# Reading a minibinder's interface with a Rieske domain protein

The target is a Rieske domain-containing protein from Bacteroidota. Its site consists largely of loops, bordered by short stretches of helix and strand, and mixes nonpolar, polar and charged side chains.

Target sequence: MFHLSRKIYSPLLVIFFLLASTNACKDEYTSVIPSVYVDMNFPIANMIELNIPGGFYYFADKGYGGIIVFRDLNDSSNPYLAYDAACTHEVSSTTRVVADASGIATCPTCKSQFILFSGNGSPIKGPAVEPLRQYRTSFIGGRIIIRN

The binder has 63 residues, with two helices joined by a loop.

Starting binder: GDPELERAYNETEEAKREAQERLIILLVENGIDPDAPPVQEAIREIKRLQRRLRRLYRQMQQQ

Backbone model:
């Protein structure tokens, strides 16, 4: 007689799996930062900071609040990450977060802080609670390509 | 280029990667509070290593 063949679900395991799935299968996702057209293609040979792990460069006229391009420390063929610089607490095209040498970006108005390394843009200090908007990148032939 | 400069650069890069991993652990251990003293110390270490990495890279470019 069967009475103990039931698979046991933990609500915490189901919640964890759903969260992990959304990170693993990223399609277009909702962000508090408005979506704008982005189409960038540029070489890095003369951009010293993008040739050093942990380096970054800010493009003021791209994306909603500007775009921070960050060189991560991974060994992949594409170590470049691209974030919209608009703060996720004070959503405005003119309130940008400012990166520093630690790979942390700070909003100068509300003092929220975000980690740029490891590909997430996550807040580590409020009042912001949402990650920075991230753009897809490619690195081909010494050029960074950013498109949405 | 200069093998000693390249080695110093690679060692500094590895130290920075380790410091970033420590920063993440320290954030989790301190309730995701970047103002906690151990987290601030890790942030300062990463900044020092980044400045050294930048300096070594520039020296390698002058070779």
């Amino acid at each position: 007689m069967f009475h103990l063949s039931r698979k046991i679900y933990s609500p915490l395991l189901v919640i964890f799996f759903l969260l992990a799935s959304t990170n693993a299968c990223k399609d277009e996702y909702t962000s508090v930062i408005p979506s704008v057209y982005v189409d960038m293609n540029f070489p890095i040979a003369n951009m010293i900071e993008l040739n050093i792990p942990g380096g970054f460069y800010y493009f003021a006229d791209k994306g909603y609040g500007g775009i921070i391009v960050f060189r991560d420390l991974n060994d992949s063929s594409n170590p470049y990450l691209a974030y919209d610089a608009a703060c996720t607490h004070e959503v405005s095209s003119t309130t940008r977060v400012v990166a520093d040498a630690s790979g942390i970006a700070t909003c100068p108005t509300c003092k929220s802080q975000f980690i740029l390394f490891s590909g997430n843009g996550s807040p580590i200090k409020g009042p912001a609670v949402e990650p920075l908007r991230q753009y897809r990148t490619s690195f081909i032939g010494g050029r960074i390509i950013i498109r949405n | 280029g200069d093998p000693e400069l390249e080695r110093a650069y690679n060692e500094t890069e590895e130290a920075k990667r380790e410091a970033q991993e420590r920063l993440i652990i320290l954030l989790v251990e301190n309730g995701i509070d970047p103002d906690a003293p151990p987290v601030q110390e890790a942030i300062r270490e990463i900044k020092r290593l980044q400045r050294r990495l930048r300096r070594l890279y520039r020296q390698m470019q002058q070779q």

All structures and changes in binding here come from computation, not experiment. Each candidate is made from, and compared with, the working design, the best one up to that point.

## 1. I46M

Q: Binder I46, in helix 2, rests against target S102. Would you expect I46M to loosen the predicted hold?

A: No, it tightens it, and this becomes the working design. M46 still meets S102, while binder K16 loses its hydrogen bond to the target's P53 backbone. Flexible methionine may fit more comfortably, but the contacts do not explain the gain.

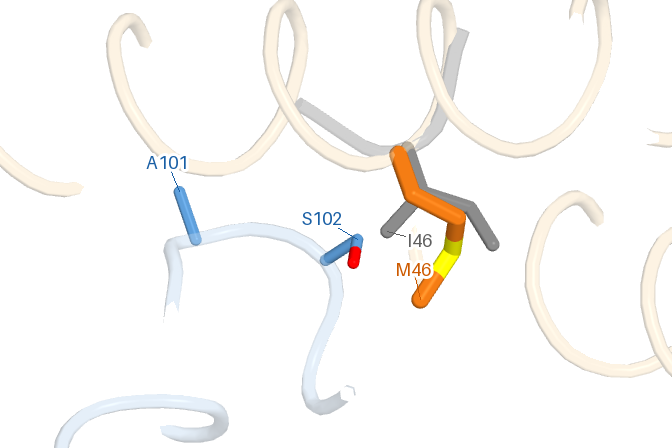
I46M beside target A101 and S102, with the old side chain gray, the new one orange and target residues blue. Here and below, any dashes link polar atoms that lie close in one sampled model; only those that persist from model to model count as bonds in the text.

## 2. E13Y/Q50K

Q: Binder E13, in helix 1, touches target P53. Binder Q50, in helix 2, hydrogen-bonds to that proline's backbone and contacts target G54 and A101. Could E13Y/Q50K give a tighter predicted hold?

A: No, a far looser one. The binder cannot be placed reliably, so there are no new contacts to read, and this pair alone cannot separate the two changes.

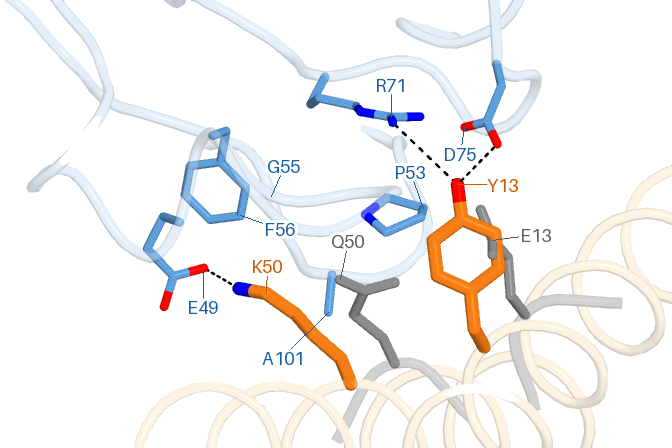
E13Y/Q50K with target residues including E49, P53, D75 and A101.

## 3. P34R/Q50K

Q: Binder P34, in the loop, lies against target I124 and K125. Is P34R/Q50K, which also replaces the glutamine bonded to target P53, expected to enhance or reduce affinity?

A: It is expected to reduce it sharply. Again the binder's position is uncertain, and suspicion falls on the shared change, Q50K.

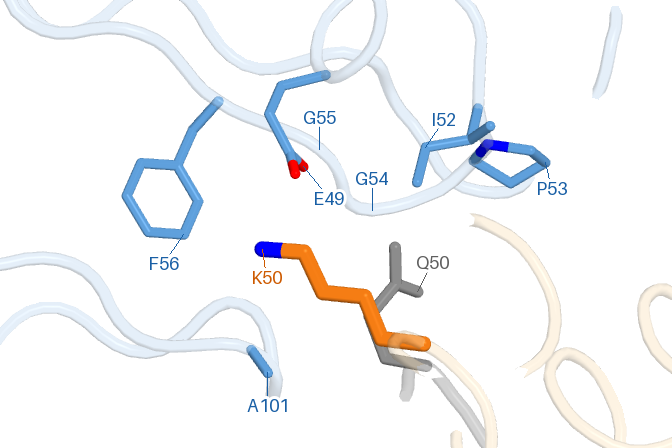
Q50K near target I52, P53, G54 and A101.

## 4. P34R/K47A

Q: Binder K47, in helix 2, forms a salt bridge with target D100 and touches A101 and S102. Would you expect P34R/K47A, which also removes the proline beside target I124, to loosen the predicted hold?

A: Yes, it loosens. R34 leaves I124 and K125 to pair with D100, hydrogen-bond to S102 and touch target Q113, while A47 only grazes A101. The replacement salt bridge apparently cannot repay the losses.

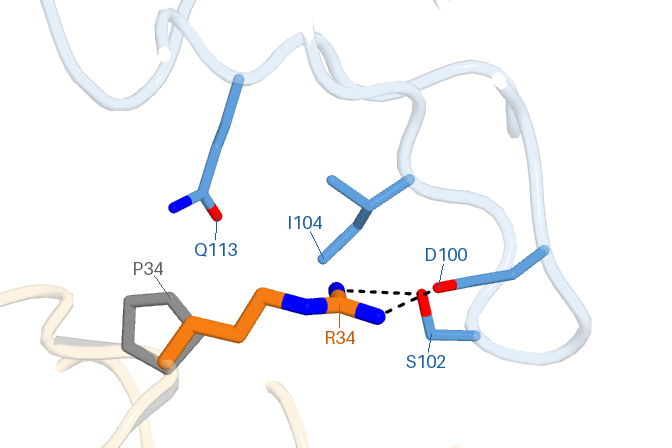
P34R near target D100, S102 and Q113, with the old binder overlaid on the new pose.

## 5. Q50K

Q: Binder Q50 sits against target P53, G54 and A101. Could Q50K alone tighten the predicted hold?

A: No, the hold is far looser, with no dependable placement. This change suffices to account for candidates 2 and 3. A longer, charged side chain probably cannot reproduce the amide's close fit against the target backbone.

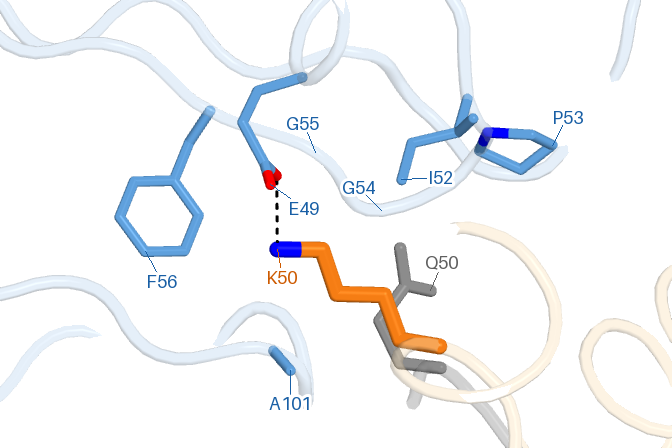
Q50K among target residues including P53, G54, G55 and A101.

## 6. P34R

Q: Binder P34 covers target I124 and K125. Is P34R alone expected to enhance or reduce affinity?

A: It is expected to reduce it greatly. R34 reaches only target Q113, and binder I32 and L53 lose target I124 and I52, respectively. Proline's rigid ring likely shapes the loop. Candidate 4 may suffer less because removing K47 frees D100 for the arginine.

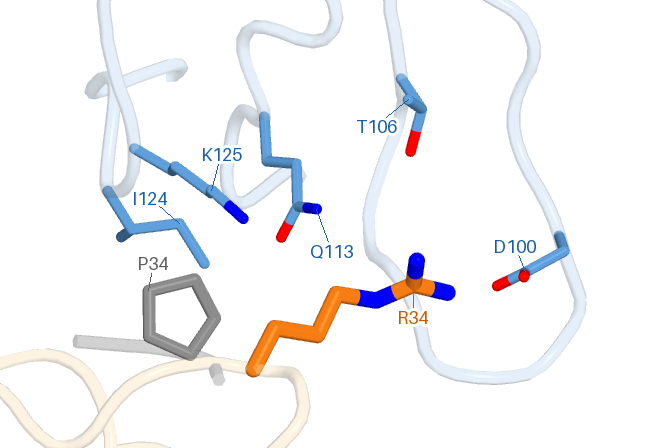
P34R with target D100, Q113, I124 and K125.

## 7. E13Y/K16L

Q: In helix 1, binder E13 touches target P53 and binder K16 touches target L73. Would you expect E13Y/K16L to loosen the predicted hold?

A: No, it tightens it, and both changes join I46M in the working design. Y13 spans P53 and L73 and hydrogen-bonds to the L73 backbone, L16 keeps the L73 contact, and binder L53 gains P53. Uncharged side chains plausibly suit this nonpolar patch, though neither change earns separate credit.

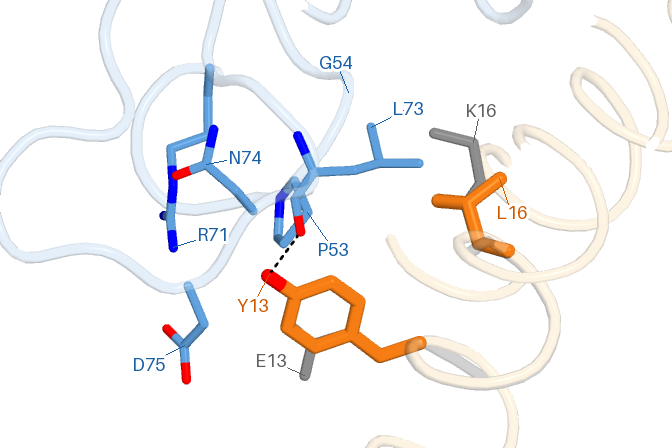
E13Y/K16L beside target P53, L73 and D75.

## 8. I24L/K47F

Q: Binder I24, in helix 1, leans on target F117, and binder K47 pairs with target D100. Could I24L/K47F tighten the predicted hold?

A: No, it becomes much looser. L24 retains F117, while F47 lies against D100, A101 and S102 without a salt bridge. An aromatic ring crowding a carboxylate may be costly, but leucine's different shape could also matter.

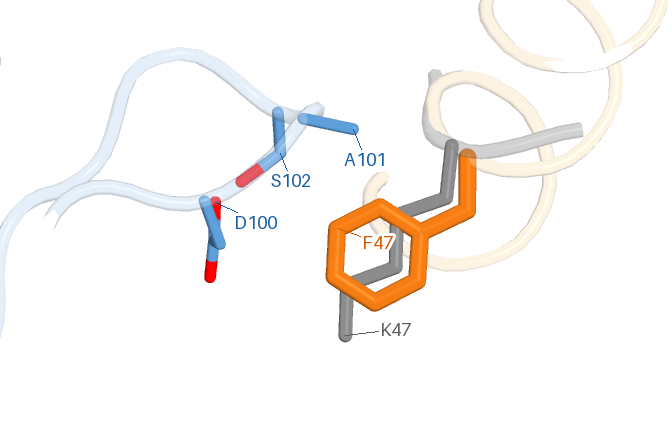
K47F beside target D100, A101 and S102, with the old binder overlaid on the new pose.

## 9. Y13Q/L16N

Q: Binder Y13 and L16 together cover target P53 and L73. Is Y13Q/L16N expected to enhance or reduce affinity?

A: A large reduction is expected. Q13 keeps only P53, losing the backbone hydrogen bond, and N16 scarcely reaches either residue. These polar amides probably cover the patch poorly.

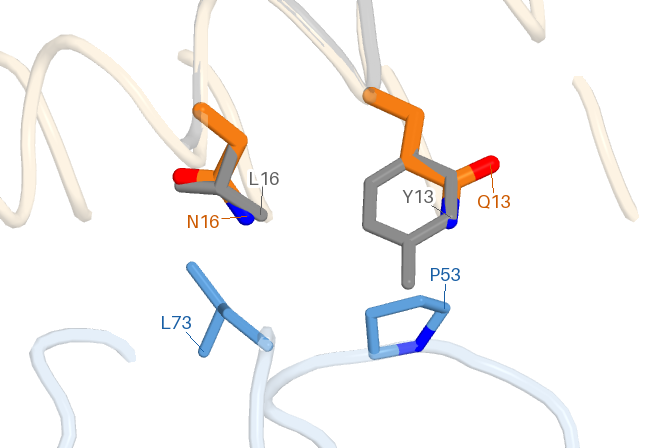
Y13Q/L16N near target P53 and L73, with the old binder overlaid on the new pose.

## 10. R17V/R58Y

Q: In the working design, binder R17 in helix 1 touches target L73, and binder R58 in helix 2 touches target I48. Would you expect R17V/R58Y to loosen the predicted hold?

A: No, it is about the same, and the working design stays. Both contacts survive, and Y58 adds a hydrogen bond to target E49. Neither position seems to depend on its charge.

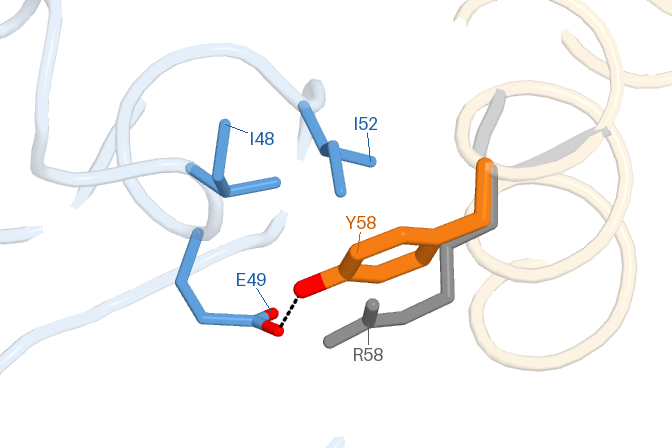
R58Y near target I48, E49 and I52, with the old binder overlaid on the new pose.

## 11. I43S

Q: Binder I43, in helix 2, meets target I104. Could I43S tighten the predicted hold?

A: No, it is far looser. S43 hydrogen-bonds to target S102 but abandons I104, and binder I32 and R54 lose target I124 and I52, respectively. A small hydroxyl seems a poor substitute for nonpolar bulk.

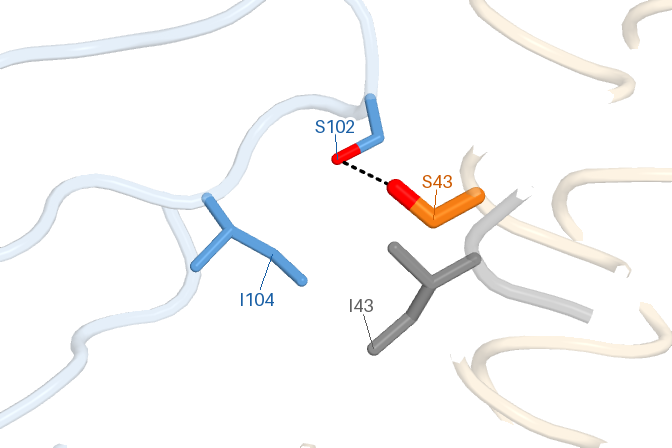
I43S with target S102 and I104.

## 12. I32F

Q: Binder I32, in the loop, rests on target I124. Is I32F expected to enhance or reduce affinity?

A: It is expected to reduce it substantially. F32 only brushes I124, and the distant binder Y13 loses target L73. The larger ring may shift the whole binder.

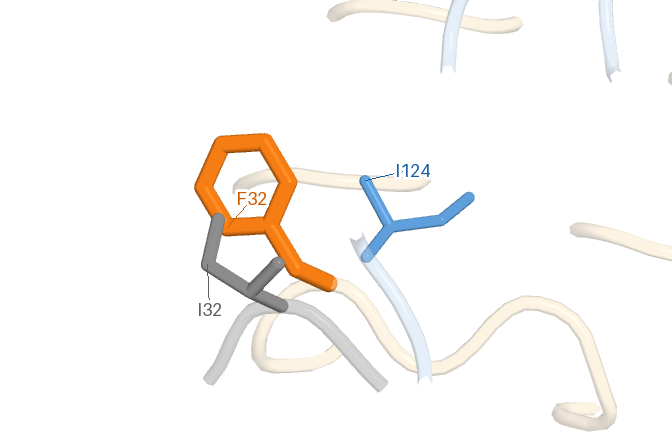
I32F beside target I124.

## 13. Y9F

Q: Binder Y9, in helix 1, skims target N51 and P53. Would you expect Y9F to loosen the predicted hold?

A: No, it is essentially unchanged, and the change is not kept. F9 still grazes P53, suggesting that the hydroxyl contributes little at this edge.

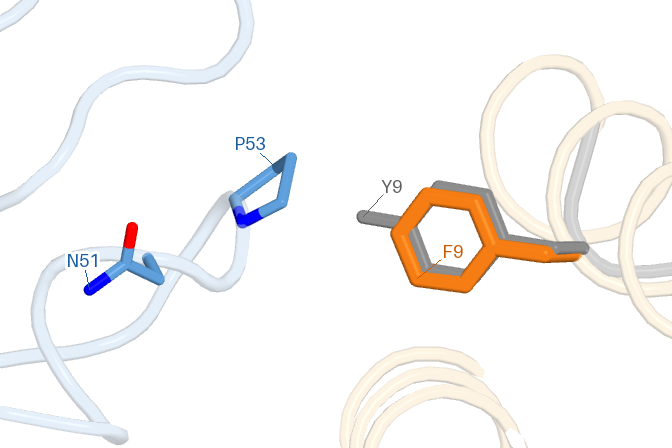
Y9F near target N51 and P53.

## 14. Q20S/K47R

Q: Binder Q20, in helix 1, contacts target L73 and F117, while binder K47 pairs with target D100. Could Q20S/K47R tighten the predicted hold?

A: No, it stays similar, and neither change is kept. R47 preserves the salt bridge. S20 retains only F117, which binder M46 now also reaches, perhaps compensating.

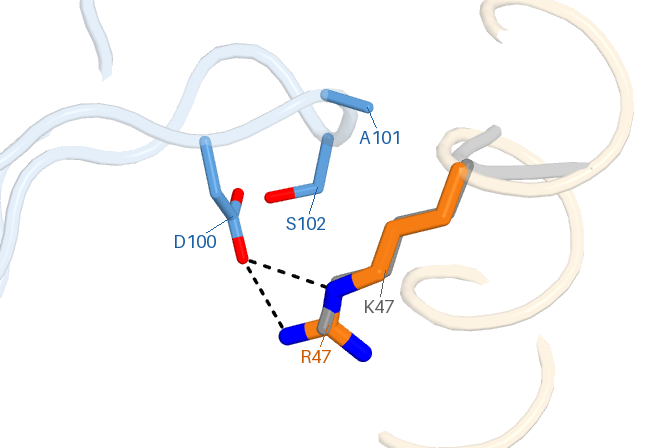
K47R with target D100, A101 and S102.

## 15. Y13K/K47A

Q: Binder Y13 engages target P53 and L73, and binder K47 bridges to target D100. Is Y13K/K47A expected to enhance or reduce affinity?

A: It is expected to do neither, so the working design stands. K13 keeps P53 and pairs with target D75, A47 retains A101 and S102, and binder Q20 gains a hydrogen bond to target S118. These gains may offset the lost D100 and L73 interactions.

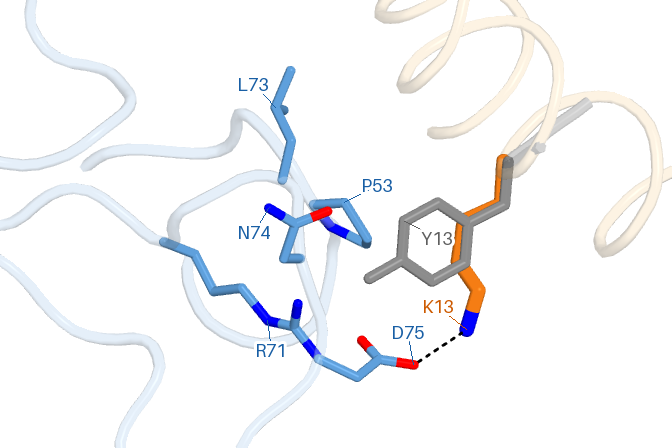
Y13K near target P53, L73 and D75.

## 16. L23M

Q: Binder L23, in helix 1, sits against target F117. Would you expect L23M to loosen the predicted hold?

A: Yes, greatly. M23 makes only glancing contact with F117 and target S102. Binder Q20 loses F117, and binder Y13 moves from target L73 to R71 and D75. Leucine's branched shape probably helps seat the helix.

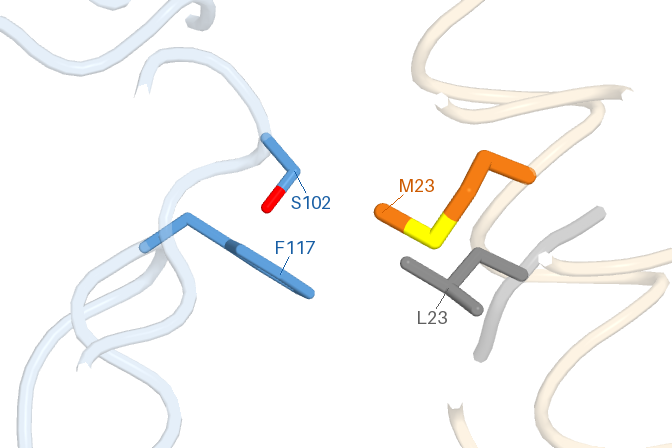
L23M with target S102 and F117.

## What this target wants

The best design overall is candidate 7, carrying E13Y/K16L/I46M. It is predicted to bind far better than the start, with a confidently modelled interface.

Final binder: GDPELERAYNETYEALREAQERLIILLVENGIDPDAPPVQEAIREMKRLQRRLRRLYRQMQQQ

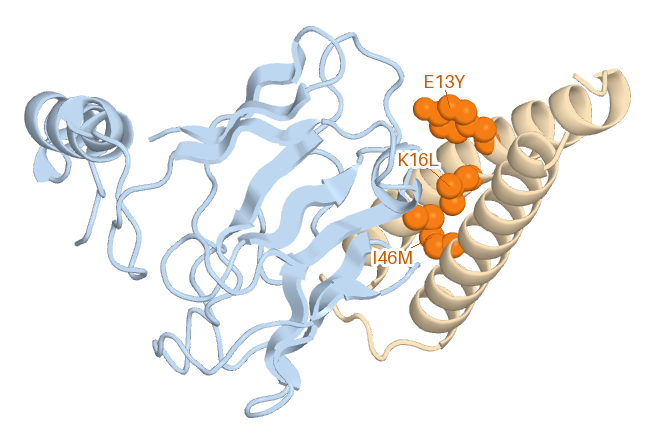
The final complex, with the target pale blue, the binder pale orange and side chains differing from the start as orange spheres.

The predictions favor well-fitted nonpolar side chains on the binder: L23 against target F117, I32 and P34 against target I124, and I43 against target I104. They also favor binder M46 beside target S102, glutamine at binder position 50 against the target's P53 backbone, and binder Y13 with L16 over target P53 and L73.

There is more latitude at binder positions 9, 17, 20 and 58. Lysine or arginine at binder position 47 suits target D100, although alanine is tolerated there alongside K13.

The predictions argue against lysine at binder position 50, arginine at 34, serine at 43, phenylalanine at 32 and methionine at 23, as well as the pairs Y13Q/L16N and I24L/K47F. In these models, a new hydrogen bond or salt bridge often fails to make up for lost nonpolar contact.